Side-chain changes in a minibinder against an archaeal GYD domain protein

The starting design was a 92-residue minibinder modelled with its first helix and the following loop lying against a GYD domain-containing protein from unclassified Candidatus Bathyarchaeota. All structures and changes in binding described here were computed, not measured.

Target sequence: MLFLALLKVSASRAGDLPSFLKRIKSVTPPSNVKVHQVYFLFGQYDGAVIFDAPDLPSAKDFIVRISIPAVYKIEALPAIPVEEL

Starting binder sequence: NRKTVVKKLIKWLKKLIPSLNRFVDEGGVPSEDPDVDIMSERTLDNTEDLIEDLLEENKDSEFGDEIKDVLKKYRKVRRKYRKAKKEYEKQQ

Predicted structure:
């Protein structure tokens, strides 16, 4: 199951965001999670992570693991690649 | 091909519903973590609207009965989710 995680900096820590996003890309995820792409964004969201997890509990566990409380707010959306439709 | 898209959306929804049911059963009500949100109320509403639109567009087709069943199951899990969220909020 594919997910799009959208990140916002919820505190005055915007300067740390590129390093944080690079760390998400480089860290070994849980064995049931696959990280595909990580983006720095220009808009109402500050970053994006595209990943696979088998289900919603696994996706939440991954997002909680990469979250830094009070620094980043993360919203995950279930997603379907358009080419699969 | 319109038929192919409808089939694939139904297949995906049939994966989503059991996953959402497990999520509720494991105490994973999404809004209890203020920094993490998965399956927000908006996402739940938009998903129900999608299923309802699929049904309206396809109710007279070969997919009509299957989409009705998907909608019924989705609504059942969503009621379960709302009960779990309400119970969580009472204990805060």
């Amino acid at each position: 199951m594919l997910f799009l995680a959208l990140l916002k900096v919820s505190a005055s820590r915007a300067g740390d965001l590129p390093s944080f996003l690079k760390r998400i890309k480089s860290v070994t995820p849980p064995s049931n999670v696959k990280v595909h792409q990580v983006y720095f964004l220009f808009g109402q969201y500050d970053g994006a992570v595209i990943f696979d997890a088998p289900d919603l509990p696994s996706a939440k566990d991954f997002i909680v693991r990469i979250s830094i409380p009070a620094v980043y707010k993360i919203e995950a959306l279930p997603a379907i690649p358009v080419e699969e439709l | 091909n319109r038929k192919t898209v409808v089939k694939k959306l139904i297949k995906w929804l049939k994966k989503l519903i059991p996953s959402l049911n497990r999520f509720v059963d494991e105490g994973g009500v999404p809004s209890e973590d203020p920094d993490v949100d998965i399956m927000s109320e908006r996402t739940l509403d938009n998903t129900e609207d999608l299923i309802e639109d699929l049904l309206e567009e396809n109710k007279d087709s070969e997919f009509g009965d299957e989409i009705k069943d998907v909608l019924k199951k989705y609504r059942k899990v969503r009621r379960k989710y709302r009960k779990a969220k309400k119970e969580y909020e009472k204990q805060q």

Along the binder's first helix, Lys8 and Leu9 met target Leu85, Trp12 lay on target Pro78 and Ile80, and Ser19, Leu20 and Phe23 gathered around target Leu56. In the loop, Asp35 and Asp37 paired their backbones with a target strand at Ile74 and Ala76, while Val36, Ile38 and Met39 made nonpolar contacts. Each variant was made from, and compared with, the best design so far, called the incumbent. Residues below belong to the binder unless assigned to the target.

1. Changing tryptophan 12 to methionine and glutamate 26 to tryptophan was predicted to destabilize the complex. Trp12 had covered target Pro78 and Ile80, and Glu26 had rested on target Pro57. The variant could not be placed reliably, so its contacts were unknown. Losing the broad indole ring may have mattered, as may the added bulk at position 26.

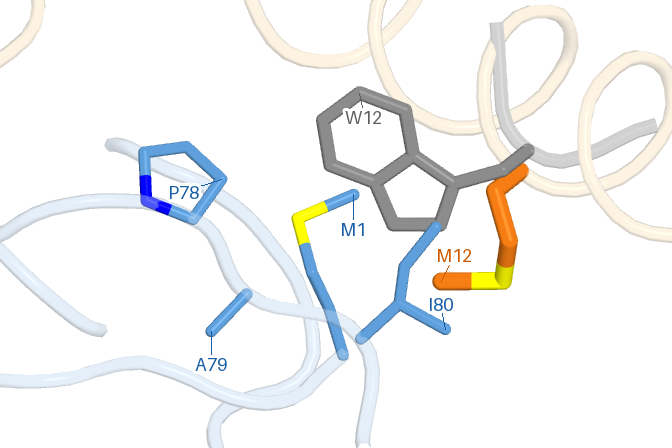
Tryptophan 12 to methionine near target Pro78 and Ile80, with the old side chain in gray, the new one in orange and target residues in blue. In every panel, a dashed line is a polar contact in that particular model; the text goes by what most predictions agree on, which may be fewer bonds.

2. With lysine 8 changed to arginine and arginine 22 to leucine, computed binding went up, and this variant became the incumbent. Arg8 stayed against target Leu85 but lacked the lysine's hydrogen bond to the backbone of target Glu84. Position 22 traded a salt bridge with target Asp55 for packing against target Pro57. Leucine plausibly suited the nonpolar proline ring, although the contribution of each change was unresolved.

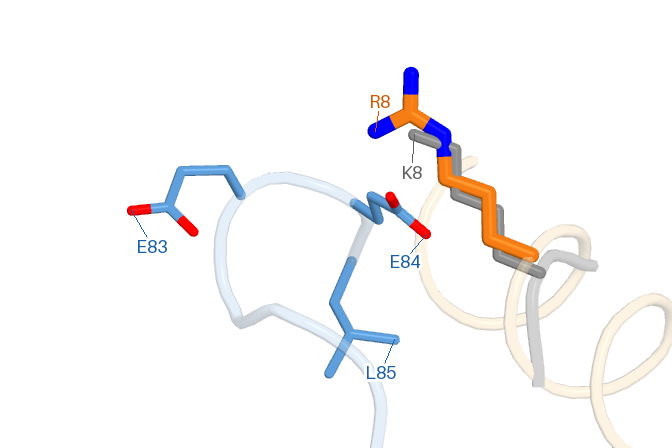
Lysine 8 to arginine, beside target Glu83, Glu84 and Leu85.

3. The variant taking arginine 8 to tyrosine and tryptophan 12 to valine came out far behind in the prediction. The original residues had touched target Leu85, Pro78 and Ile80, and no dependable arrangement emerged for their replacements. A short, branched valine probably could not span the surface that tryptophan had covered, but tyrosine may have shared the blame.

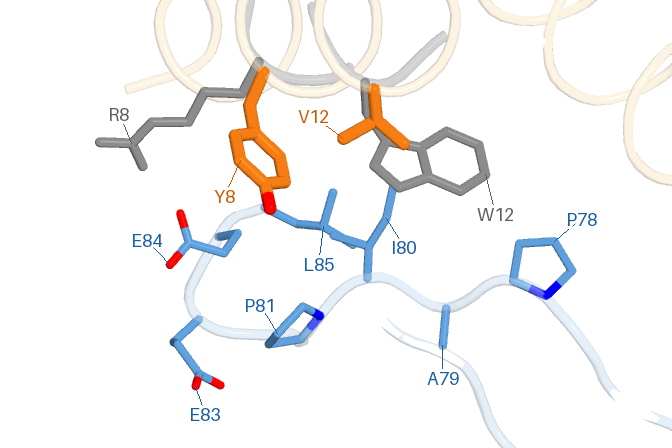
Arginine 8 to tyrosine and tryptophan 12 to valine, with target Pro78, Ile80 and Leu85.

4. Changing leucine 22 to asparagine and valine 36 to histidine was expected to hurt binding. Asn22 only grazed target Pro57, where leucine had packed. His36 kept the valine's contacts with target Ile63 and Val64 and added hydrogen bonds with target Lys60 and Ser67, while Asp35 lost its contact with target Lys73. The new polar interactions apparently did not repay the lost packing.

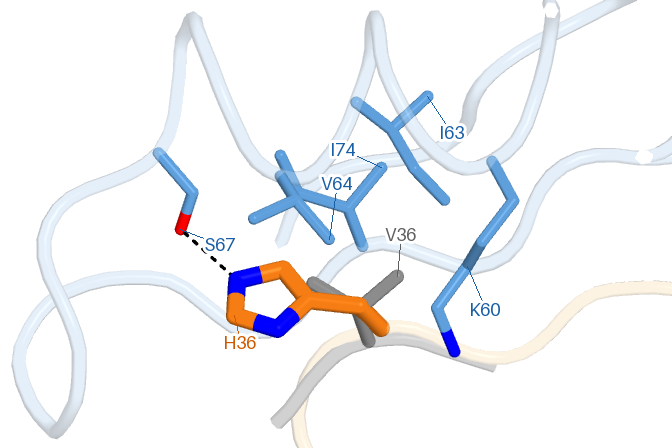
Valine 36 to histidine, among target Lys60, Ile63, Val64 and Ser67.

5. Computed binding fell sharply on changing leucine 9 to arginine and serine 31 to alanine. Leu9 had packed against target Leu85, whereas Ser31 had scarcely reached target Lys60. The variant's position on the target was uncertain, but putting a charge into a contact between leucines seemed the likelier cause.

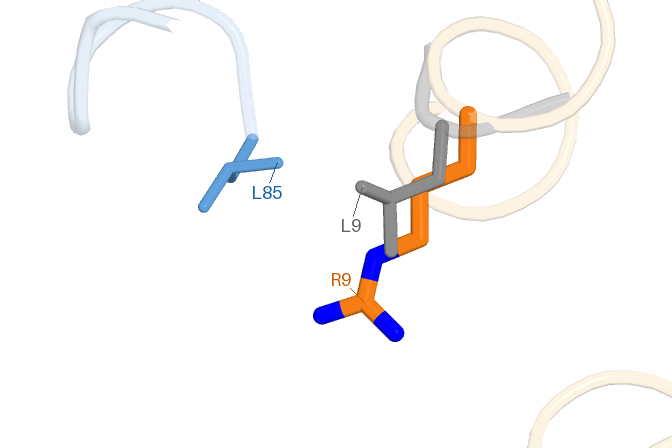
Leucine 9 to arginine, next to target Leu85.

6. Changing serine 19 to histidine and leucine 22 to methionine was predicted to destabilize the complex greatly. Ser19 had sat against target Leu56 and hydrogen-bonded to its backbone, with Leu22 on the adjacent target Pro57. No trustworthy model of the new contacts was obtained. A histidine ring may have been too large for so close an approach, though the methionine was not tested separately.

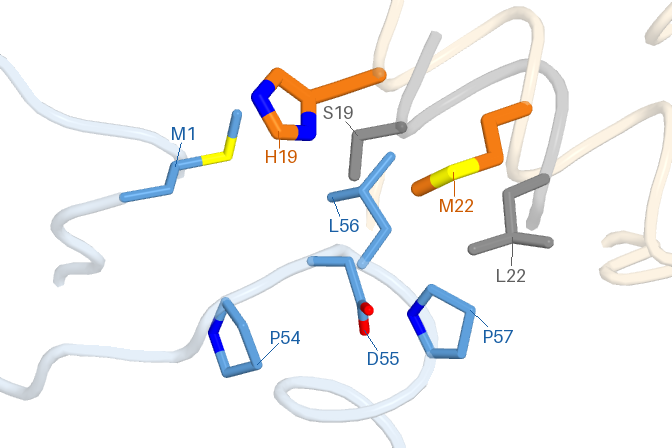
Serine 19 to histidine and leucine 22 to methionine, around target Asp55, Leu56 and Pro57.

7. Changing phenylalanine 23 to tyrosine and serine 31 to phenylalanine left computed binding about level, and the incumbent was kept. Tyr23 lay on target Leu56, Pro57 and Lys60 just as phenylalanine had, and Phe31, like serine, merely brushed target Lys60. Neither the added hydroxyl nor the added ring appeared to find a new partner.

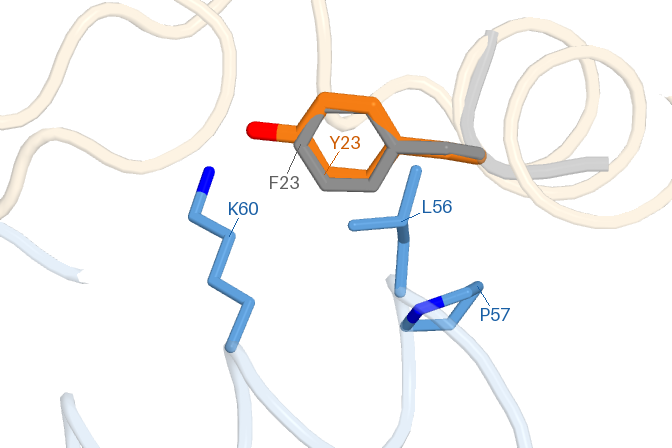
Phenylalanine 23 to tyrosine, with target Leu56, Pro57 and Lys60.

8. Together, tryptophan 12 to aspartate and phenylalanine 23 to tryptophan were expected to hurt binding severely. The old rings had covered target Pro78 and Ile80 and target Leu56, Pro57 and Lys60, respectively; the variant had no reliable bound structure. A small, charged aspartate was probably a poor match for the first, nonpolar patch, and tryptophan may have crowded the second.

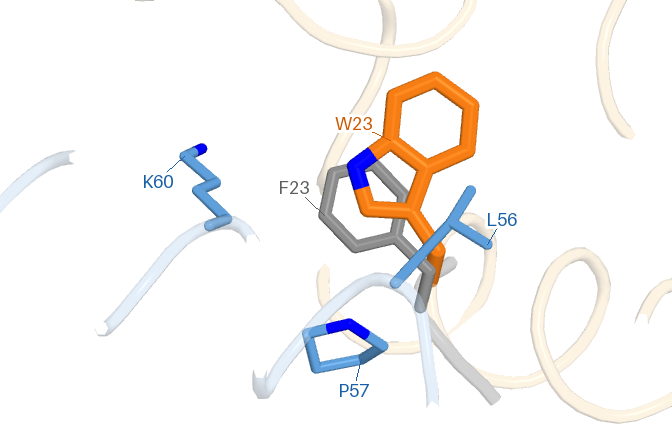
Phenylalanine 23 to tryptophan, with target Leu56, Pro57 and Lys60.

9. When glycine 28 was changed to tyrosine and isoleucine 38 to tryptophan, computed binding went down steeply. The Gly28 backbone had hydrogen-bonded to target Lys60, and Ile38 had nestled among target Phe3, Leu56, Ala59, Lys60 and Ala76. The new interface could not be defined. Tryptophan may have overfilled that site, and replacing glycine may have restricted the loop's shape.

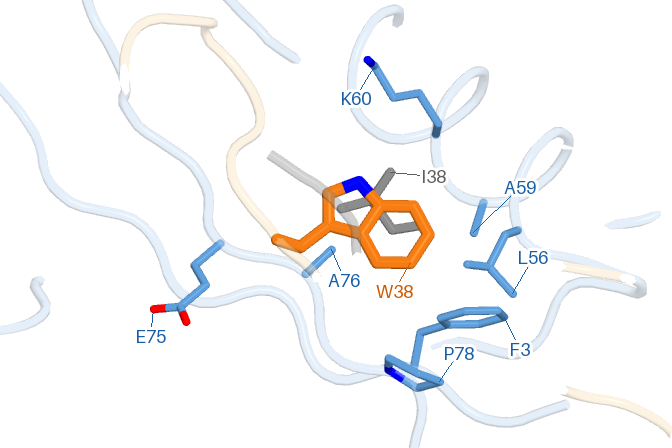
Isoleucine 38 to tryptophan, among target Phe3, Leu56, Ala59, Lys60 and Ala76.

10. The variant taking leucine 16 to phenylalanine and methionine 39 to isoleucine came out roughly even in the prediction and was not adopted. Phe16 packed against target Met1, Leu56 and Pro78, where leucine had made only glancing contact, and Arg8 gained a hydrogen bond to the backbone of target Glu84. Ile39, however, kept target Leu56 but lost target Pro78, and Ile38 lost target Phe3. Gains and losses may have cancelled.

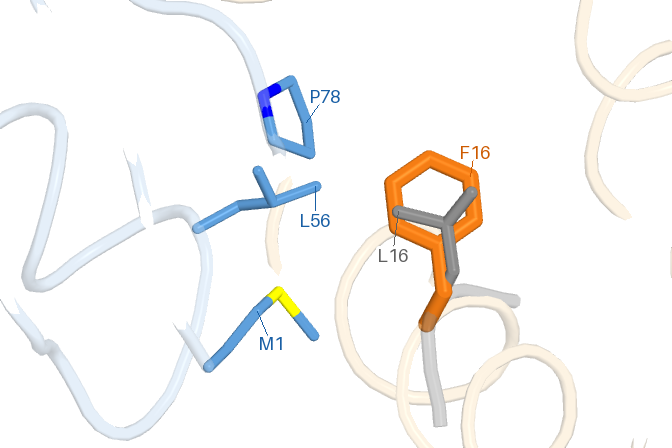
Leucine 16 to phenylalanine, near target Met1, Leu56 and Pro78.

11. Changing isoleucine 38 to tryptophan and arginine 42 to methionine was predicted to destabilize the complex strongly. This replaced the side chain seated between target Leu56 and Ala76, and removed the charge in the binder's second helix that had formed a salt bridge with target Glu75. Placement was again unreliable. The large loss in both Trp38 variants suggested limited room there, although neither isolated that change.

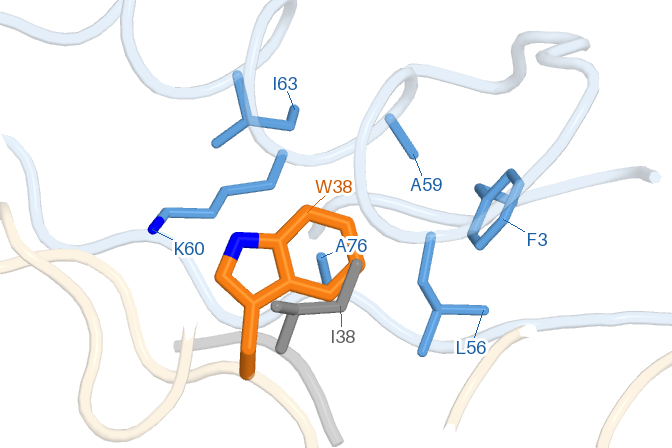
Isoleucine 38 to tryptophan, with target Phe3, Leu56, Ile63 and Ala76.

12. Changing phenylalanine 23 to leucine and proline 30 to valine was predicted to stabilize the complex, and both changes were carried forward. Leu23 held target Leu56 and Pro57 but no longer reached target Lys60. That lysine gained a hydrogen bond with the backbone of Val30, where proline had made no lasting contact. Position 23 evidently did not require a ring, and removing proline may have let the loop settle differently.

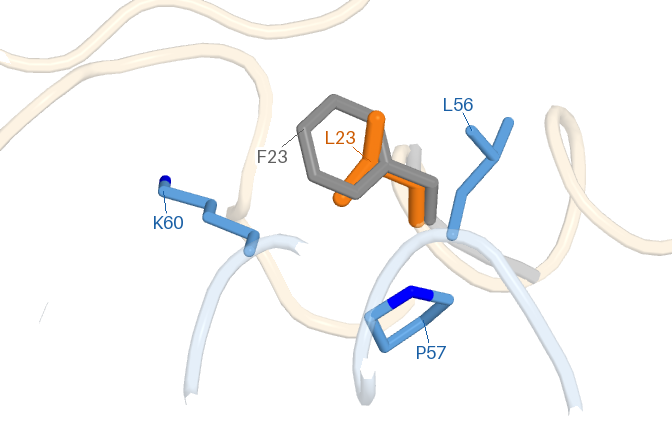
Phenylalanine 23 to leucine, beside target Leu56, Pro57 and Lys60.

13. With arginine 8 changed to methionine and leucine 22 to lysine, the variant came out behind the new incumbent in the prediction. Arg8 had packed against target Leu85 and hydrogen-bonded to its backbone, whereas Met8 only skimmed the target's C-terminus. Lys22 retained contact with target Pro57 and added a salt bridge with target Asp55. The visible loss was therefore at position 8, and the salt bridge seemingly did not offset it.

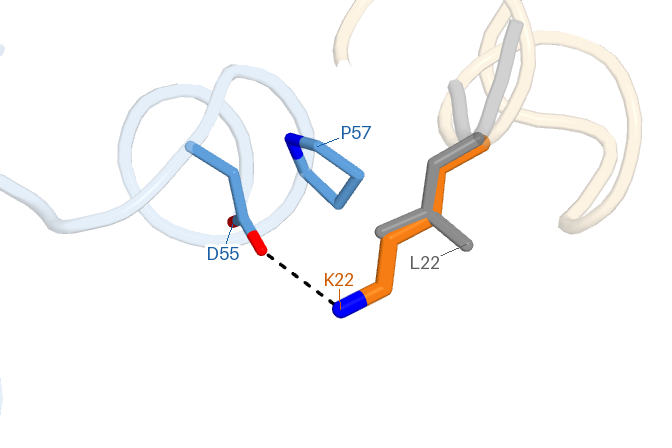
Leucine 22 to lysine, with target Asp55 and Pro57.

14. Changing lysine 15 to arginine and leucine 22 to arginine was expected neither to help nor to hurt appreciably, so the incumbent stood. Arg15 reached target Met1, where lysine had lacked a steady partner, and Arg22 exchanged packing on target Pro57 for the original salt bridge with target Asp55. This cautioned against crediting leucine alone for variant 2, although Arg15 could have masked a loss.

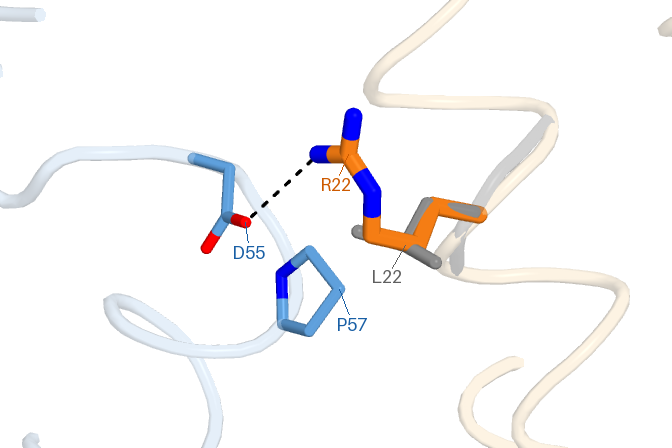
Leucine 22 to arginine, with target Asp55 and Pro57.

15. Computed binding went down after leucine 16 was changed to valine and glutamate 26 to aspartate. Both side chains became shorter, and their packing on target Met1 and Pro57, respectively, dwindled to slight contact. Elsewhere, Trp12 gained contact with target Ala79, Leu23 with target Lys60, and the Met39 backbone with that of target Ala76. Reach at the changed positions appeared to matter more than these additions.

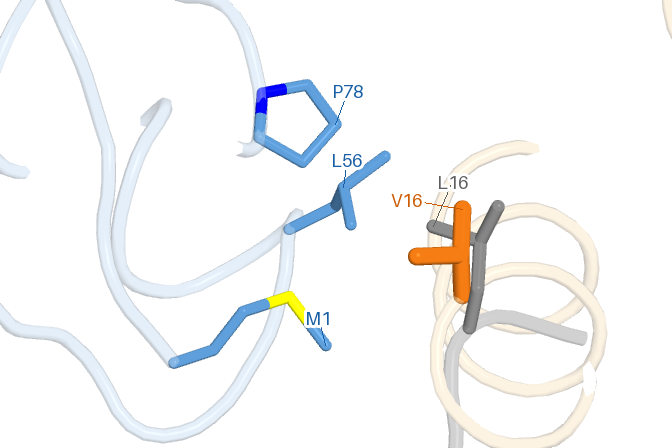
Leucine 16 to valine, near target Met1, Leu56 and Pro78.

16. Changing valine 36 to histidine and threonine 43 to asparagine was predicted to destabilize the complex. His36 kept target Ile63 and Val64, touched target Ile74 and hydrogen-bonded to target Ser67. Asn43 bonded to target Glu75 and packed against target Leu77, both of which threonine had hardly reached. Meanwhile, Asp33 lost its own bond to target Ser67, and Ile38 lost target Ala59. As in variant 4, histidine may have made its contacts at its loop neighbours' expense.

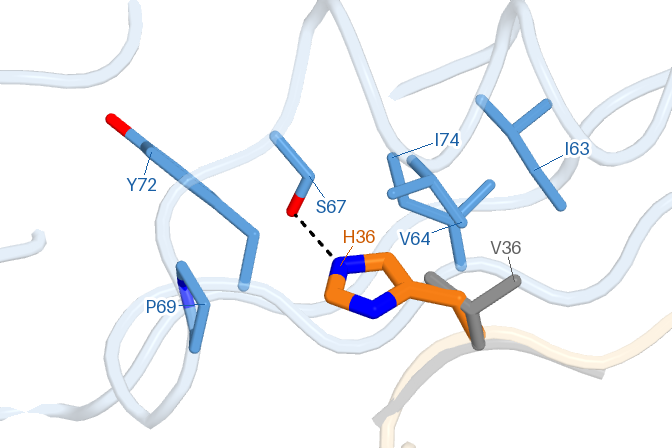
Valine 36 to histidine, among target Ile63, Val64, Ser67 and Ile74.

17. The variant taking glutamate 32 to leucine and aspartate 33 to proline came out far ahead in the prediction and became the incumbent. Glu32 had lacked a consistent partner, whereas Leu32 lay against target Lys60. Pro33 gave up the aspartate's hydrogen bond to target Ser67 and packed on target Val64. Around them, Val36 shifted from target Val64 to target Ile74, Leu23 gained target Lys60, and Asp37 met target Glu75; Gly28 lost its bond to target Lys60, and Ile38 its contact with target Phe3. Nonpolar side chains probably suited the valine and the lysine's hydrocarbon stem on this target helix, and proline may have stiffened the loop, but the two changes were not separated.

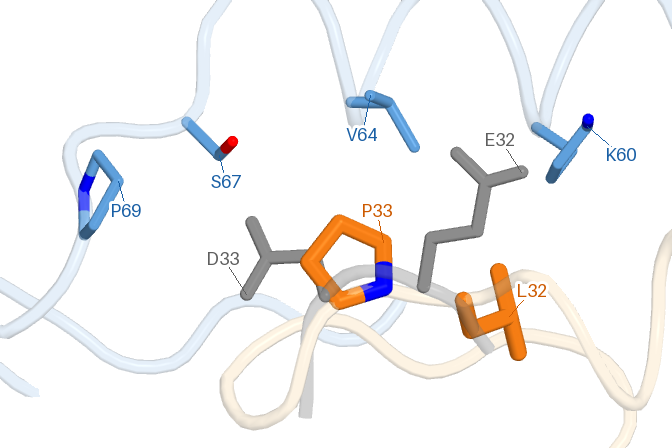
Glutamate 32 to leucine and aspartate 33 to proline, with target Lys60, Val64 and Ser67.

Variant 17 was the best design overall, with a confidently modelled interface and computed binding far above that of the start. It carried Arg8 and Leu22 from variant 2, Leu23 and Val30 from variant 12, and its own Leu32 and Pro33.

Final binder sequence: NRKTVVKRLIKWLKKLIPSLNLLVDEGGVVSLPPDVDIMSERTLDNTEDLIEDLLEENKDSEFGDEIKDVLKKYRKVRRKYRKAKKEYEKQQ

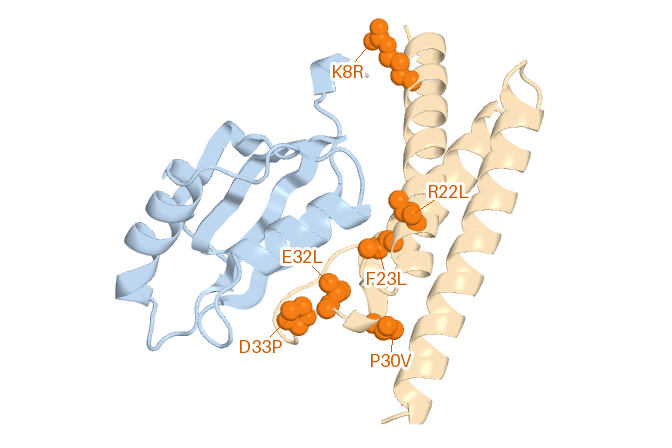
The whole final complex, with the target in pale blue, the binder in pale orange and side chains that differ from the start as orange spheres.

Against this target, the predictions favored a largely nonpolar interface supported by backbone hydrogen bonds, although paired changes made each positional preference an inference. On the binder helix, they favored arginine at 8 and leucine at 9 beside target Leu85, tryptophan at 12 over target Pro78 and Ile80, and leucine or phenylalanine at 16 near target Met1. Target Leu56 and Pro57 were best served by a small hydrogen-bonding serine at 19, leucines at 20, 22 and 23, and the reach of glutamate at 26, with arginine also tolerated at 22.

In the loop, the predictions favored nonpolar residues at 32 and 33 against target Lys60 and Val64, compact branched ones at 36 and 38, and backbone pairing of 35 and 37 with the target strand. They argued against shrinking Trp12, charging position 9, enlarging 19 or 38, and placing histidine at 36. Added side-chain hydrogen bonds or salt bridges did not raise computed binding when packing was lost along with them.